Target: gluconokinase from Agaribacter

Target sequence: MSDLTSKQTRLIVIMGVSGTGKSTLAENIAQRCQAVFVDADDFHSTQAKQMMSDGIPLTDDIRDQWILRLNAHIHTLLKNQQQCVVAYSGLISRQRKAVAACCDTSLSFLLDVSFDTLEKRLINRINAKQHFFNPALLQSQFDSFNPIGKDENITVLDGELSLDILVNQVLDSVNKA

Starting binder sequence: MSEFLRKQKGSFLRLLEGVKGSPEGRERLEAQQLKIGDAWARHVAEADPELAAEAERLKEEFKETVRREIEKARAQ

Predicted structure:
């Protein structure tokens, strides 16, 4: 057995559909750990970014190529002895497994927020003149989401909790790993 | 109406219930929904040109529904 400690956790994965706050959580965790924040949305092709902006669902093949690019970047960071915190949607089970497998010391978290809560957040953003994610994207992400399998080691977090509480829950898990 | 546009219509009606009391909210929601219709039809036509005419018809039906429901909400 390897000697793994919370300070040896090299990959933290924060998942959730649009509007859950996954990027904010991941960025905060990365700052607290002095790790590299990786926003997986930066690795979408121009075509995929346009489809998401238009509310058109991504195909599994487009997601597969996206995950390949993301994982190549993660491997580069790990080769350079860097720790990273990755935010991505985490919809497809085989892709979740592929991201987690980039590192033996990975810890994966899913922000659980109901569809109804996310619709309410969207309504509030529309009324507050804030930028808001495309409602069609929300529906497509929920339709595409593979349930968490029993063979997946993913900690589910209540995504309706405050950022400070969520950060502490993730850091507590990292320190106990 | 295609399954995509049917689901989008349902989403639109739920969102409209939450923004109908805000003139700017109605305007922003309408603009986004019309863009979704346009993008969907363009995407369908690019993927299968033989479906372009039907996609255009379904798009216009969807956009008419959006405009009608926004106008009903404005009148209230």

Every structure here is a computed model of binder and target, and every binding outcome is a prediction drawn from those models rather than a measurement.

## Step 1

What does E24K/L29N do to the starting binder?

Prediction: Affinity falls sharply, and the model cannot place the binder reliably. On the binder's second helix, E24 formed a salt bridge with target K129, while L29 only grazed target I126. Lysine at 24 would replace attraction with repulsion, a likely cause, though the polar N29 may contribute. The starting design remains the running best.

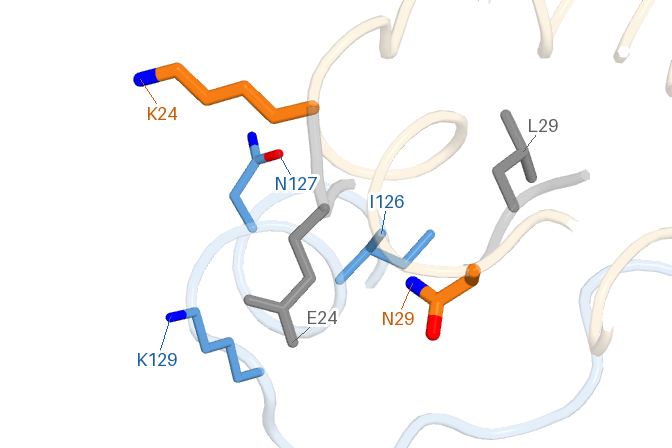
E24K/L29N is overlaid on the earlier pose near target I126, N127 and K129, with old side chains gray, new ones orange and target residues blue. Only one of the repeated predictions is pictured each time, with dashes for its possible hydrogen bonds; some don't hold up in repeat predictions, and the text doesn't count them.

## Step 2

How does the binder respond to L15K/R28K?

Prediction: Affinity drops steeply, with no dependable pose, so neither substitution stays. L15, on the binder's first helix, lay against target L122, I123 and P135, a nonpolar patch ill suited to a charge. Binder R28 hydrogen-bonded to the backbone of target R125, I126 and Q130. Lysine keeps arginine's charge but lacks its broad array of hydrogen-bond donors, so either change could be responsible.

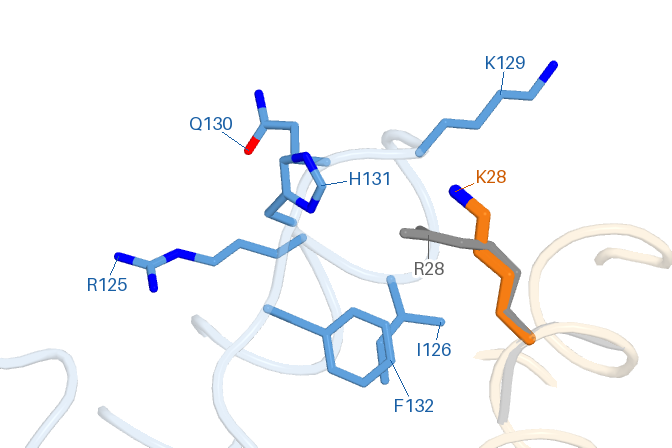
R28K is overlaid on the earlier pose beside target R125, I126, Q130 and F132.

## Step 3

What follows from S22L/E24K/Q33R?

Prediction: A large fall in affinity follows, and the binder's position becomes uncertain. Binder S22, in a loop, and Q33, on the second helix, had little contact with the target. E24K recurs with different partners and the same result, adding to the suspicion that target K129 disfavors a positive neighbor. The running best is unchanged.

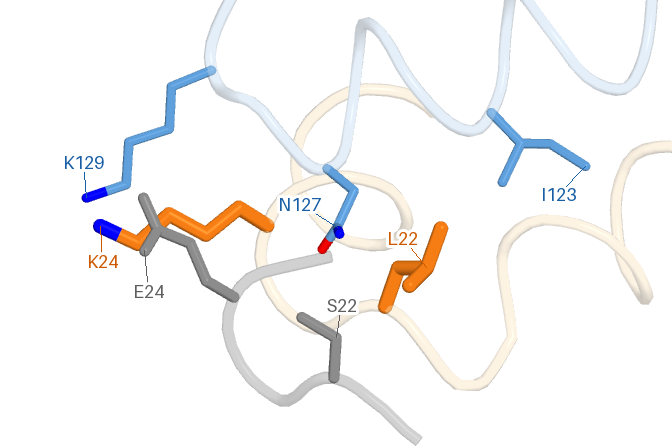
S22L and E24K are shown with target I123, N127 and K129.

## Step 4

What is the effect of G10E/H43Y?

Prediction: Affinity rises. On the second helix, binder H43 rested against target I56 alone. Tyrosine extends that packing to target M51 and D54 and hydrogen-bonds to D54, a pairing that suits a large ring with a polar tip. Position 10 has no lasting target contact before or after. Y43 is therefore the likelier source of the gain, although glutamate may steady the first helix better than glycine. Both substitutions enter the running best.

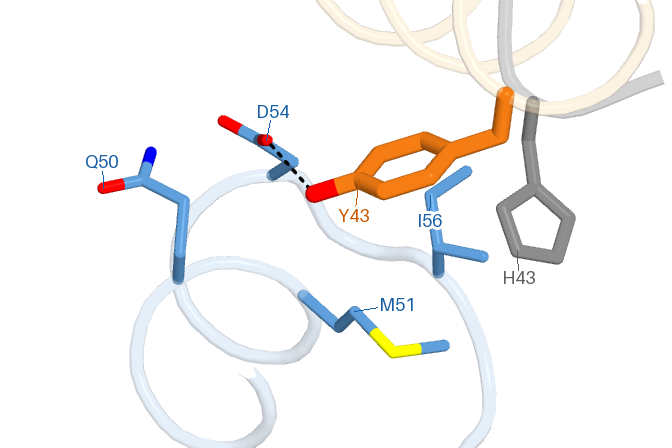
H43Y is shown with target Q50, M51, D54 and I56.

## Step 5

Where does V19I/E24R take the new running best?

Prediction: Affinity falls a long way. Binder I19 keeps valine's contacts with target I126 and N127 and adds I123. R24, however, puts a positive charge close to target K129 in place of the salt bridge, which probably outweighs any extra packing. Binder Y43 also loses its hold on target D54. The pair is dropped.

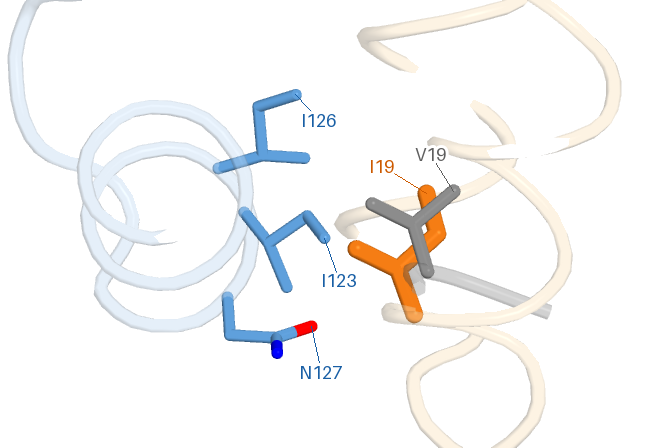
V19I is shown with target I123, I126 and N127.

## Step 6

How does F4W/Y43N compare with the running best?

Prediction: Affinity is much lower, and both substitutions are discarded. Binder F4, early in the first helix, packed against target I56 and P57, whereas the bulkier tryptophan finds no stable contact. N43 keeps target I56 but loses M51 and D54, presumably for lack of reach. Both changes thin the contact with the same stretch of target.

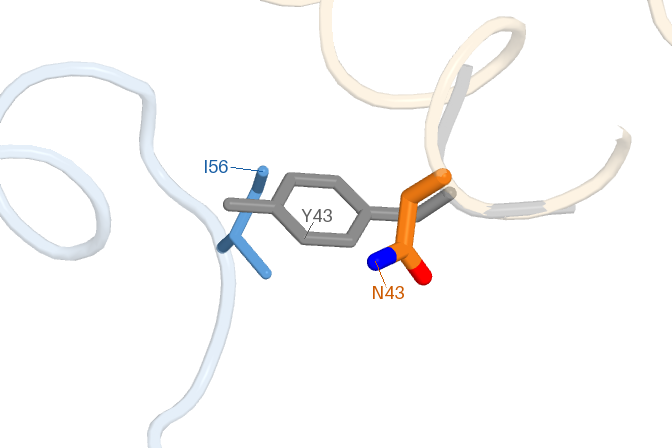
Y43N is shown beside target I56, with the old binder overlaid on the new pose.

## Step 7

What happens with E24Y/R28E?

Prediction: Affinity falls. Binder Y24 still leans on target K129 but cannot form a salt bridge. Binder E28 only brushes target I126, giving up arginine's backbone hydrogen bonds and its packing against target K129 and F132. A carboxylate cannot donate hydrogen bonds to backbone carbonyls, which may explain part of the loss. The running best stands.

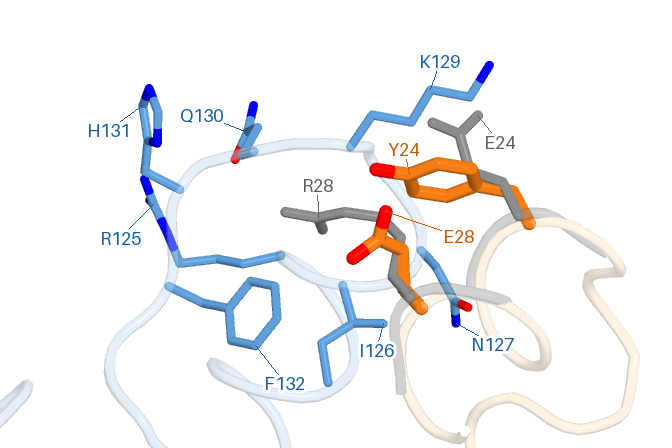
E24Y/R28E is shown with target R125, I126, K129, Q130 and F132.

## Step 8

What does the model make of F4E/G25A/Y43K?

Prediction: Affinity falls heavily, and no credible pose emerges. Binder F4 and Y43 both trade rings for charged side chains beside nonpolar target I56. Lysine might pair with target D54, but would probably cover M51 and I56 less well than tyrosine. G25A adds a methyl group near target I126 and N127, and its share is unknown. None is kept.

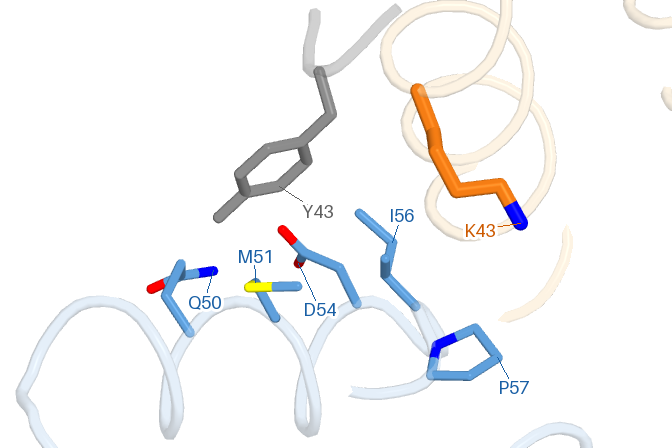
Y43K is shown with target M51, D54, I56 and P57.

## Step 9

How does Q8L/G25L fare?

Prediction: Despite new packing, affinity drops sharply. Binder L8 meets target A136 but forfeits glutamine's hydrogen bond to target N134. Binder L25 presses on target I126 and N127, which glycine hardly reached. Meanwhile binder V19 loses target N127, and binder R28 loses its bond to target R125, suggesting that bulk at 25 displaces its neighbors. The variant is set aside.

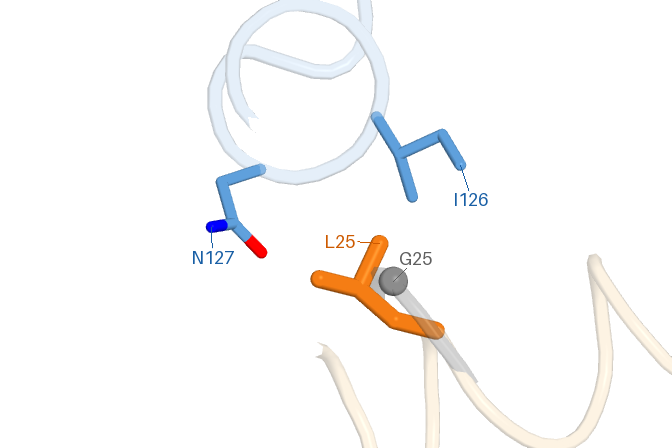
G25L is shown with target I126 and N127.

## Step 10

What comes of R14Y/V19S/K35E?

Prediction: The model finds no convincing placement, and affinity falls steeply. Tyrosine at binder position 14 cannot keep the salt bridge to target E119. Serine at 19 offers less nonpolar surface to target I126, and E35 brings a negative charge near target D54. Any of these could matter, and none is carried forward.

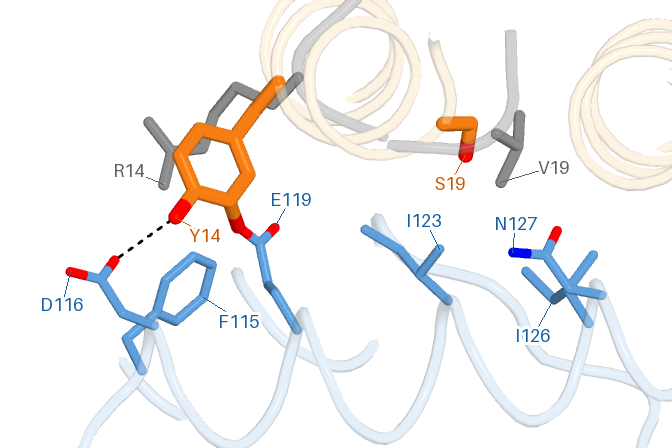
R14Y and V19S are shown with target D116, E119, I123, I126 and N127.

## Step 11

What is the result of S11T/L15I?

Prediction: Affinity declines, leaving the running best in place. Binder S11 packed on target A136 and hydrogen-bonded to its backbone, while threonine loses both interactions and only skims the surface. Binder I15 keeps target L122, I123 and P135 but loses E119. The extra methyl at 11 may fit poorly, though the two effects cannot be separated.

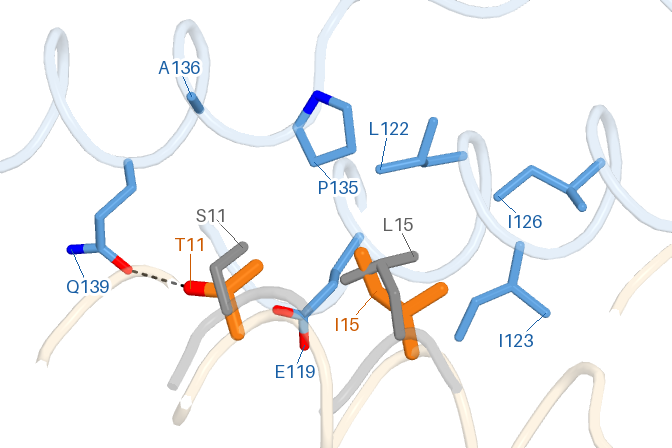
S11T/L15I is shown with target E119, L122, I123, P135 and A136.

## Step 12

How does L15V/A73V affect the binder?

Prediction: Affinity goes up, and both substitutions join the running best. Binder V15 keeps target P135 but loses E119, L122 and I123, while binder S11 gains packing on P135. Position 73, on the third helix, has no sustained target contact either way. The contacts do not readily explain the gain, though a smaller residue at 15 may let the first helix settle differently.

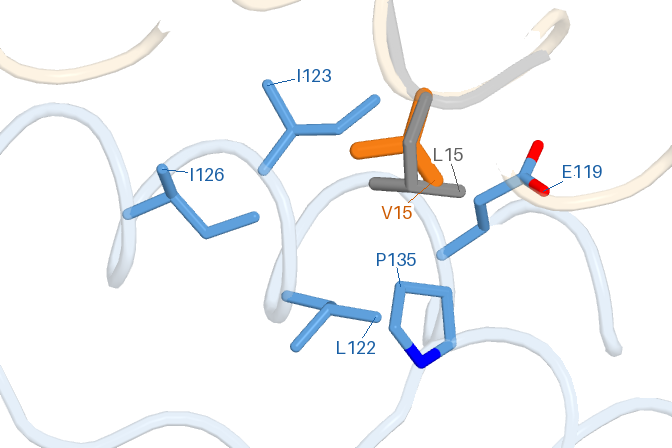
L15V is shown with target E119, L122, I123 and P135.

## Step 13

What changes with L29F/Y43L?

Prediction: Affinity falls. Binder F29 packs against target I126 and P135, which leucine only grazed, but binder Q32 loses its hydrogen bond to the backbone of target F132. Binder L43 keeps only target I56, losing M51 and the bond to D54. Nonpolar character alone seems not to replace tyrosine's reach and hydroxyl. Neither substitution is retained.

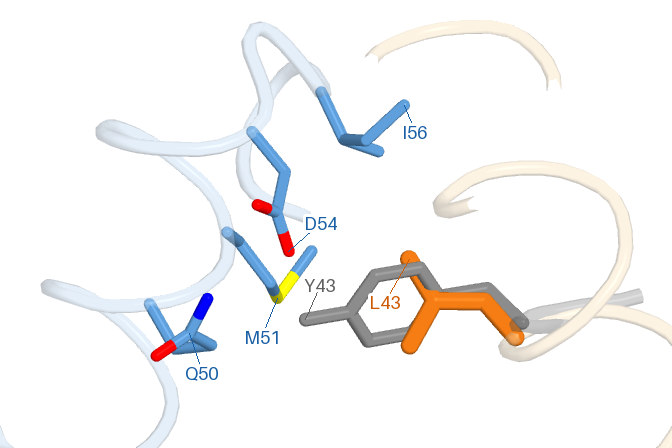
Y43L is shown with target Q50, M51, D54 and I56.

## Step 14

Where does V15T/Q32G leave the binder?

Prediction: Its affinity is lower, so the running best holds. Binder T15 touches target P135 much as valine did, but with a more polar side chain. The clearer loss is at binder position 32, where glutamine hydrogen-bonded to the backbone of target F132 and F133 and packed on F132. Glycine scarcely reaches this loop and may also loosen the second helix.

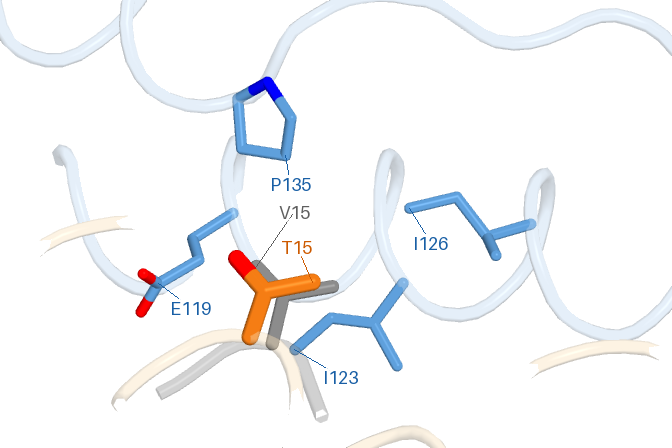
V15T is shown with target E119, I123, I126 and P135.

## Step 15

What does Q8N/A31E/L58E bring?

Prediction: It brings a rise in affinity, and all three substitutions are carried forward. Binder N8 preserves the hydrogen bond to target N134 and adds packing on A136. Elsewhere, binder V15 now reaches target E119 and I123, and binder Q33 bonds to target N134. The shorter amide may allow a closer fit. Binder positions 31 and 58 make no persistent target contact before or after, but indirect effects remain possible.

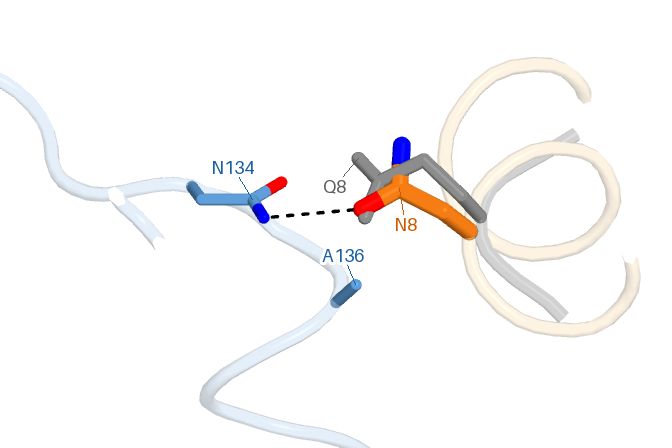
Q8N is shown with target N134 and A136.

## Step 16

What is the outcome of G18E/G25A/Q32A?

Prediction: Affinity falls markedly. Binder E18 packs on target I123 but loses the backbone hydrogen bond that glycine made to target N127. Binder A25 touches target I126, and binder A32 keeps packing on target F132 without glutamine's hydrogen bonds. The added packing apparently fails to make up for the lost bonds, and the running best stays.

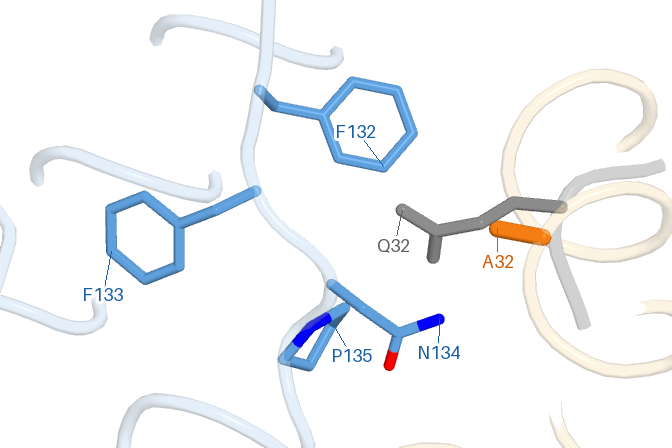
Q32A is shown with target F132, F133, N134 and P135.

## Step 17

How does the binder do with N8L/V15R/E24Y?

Prediction: Affinity falls far below that of the running best, with no trustworthy pose. Binder L8 cannot make asparagine's bond to target N134, and binder Y24 cannot form the salt bridge to target K129. Binder R15 would push a long, charged side chain toward nonpolar target I123 and P135. All are plausible causes, and none of the substitutions is kept.

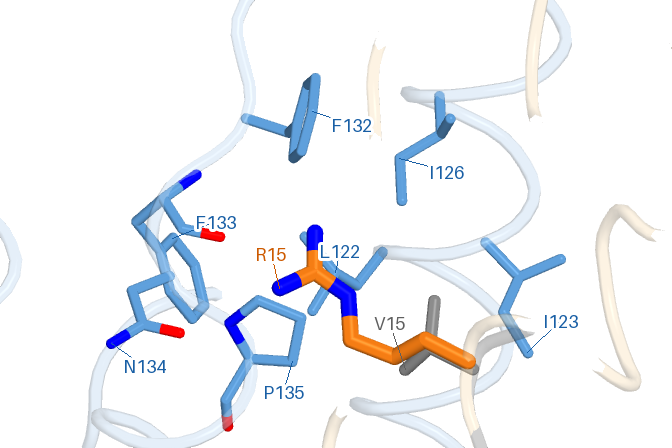
V15R is overlaid on the earlier pose near target L122, I123, I126 and P135.

## What this target wants

The best design comes from step 15 and carries Q8N/G10E/L15V/A31E/H43Y/L58E/A73V. Its modeled interface is confident, and its predicted affinity is far above that of the starting binder.

Final sequence: MSEFLRKNKESFLRVLEGVKGSPEGRERLEEQQLKIGDAWARYVAEADPELAAEAEREKEEFKETVRREIEKVRAQ

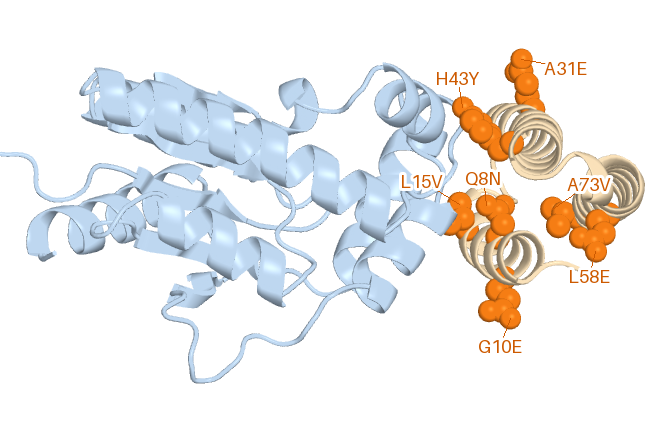
The final complex shows the target in pale blue and the binder in pale orange, with side chains that differ from the start as orange spheres.

Substitutions were always made in groups, so the preferences at single positions are inferences.

On the binder's first helix, the predictions favor phenylalanine at 4 against target I56 and P57, a short amide at 8 for target N134, and serine at 11 beside target P135 and A136. Compact nonpolar residues suit 15 and 19, against target I123, P135 and I126, and glycine at 18 keeps a backbone bond to target N127. Binder K7 and R14 supply positive charges for target D143, D116 and E119, though K7 was never varied.

On the second helix, they favor glutamate at 24 for target K129, glycine at 25, and arginine at 28 and glutamine at 32 to hydrogen-bond with the target backbone between I126 and F133. Tyrosine at 43 covers target M51 and I56 and bonds to target D54, which also pairs with the unvaried binder R42.

The predictions argue against a positive charge at binder position 24, any charge at 15, side chains at 18 or 25, and replacing the rings at 4 and 43. They also disfavor trading hydrogen bonds or salt bridges for extra packing.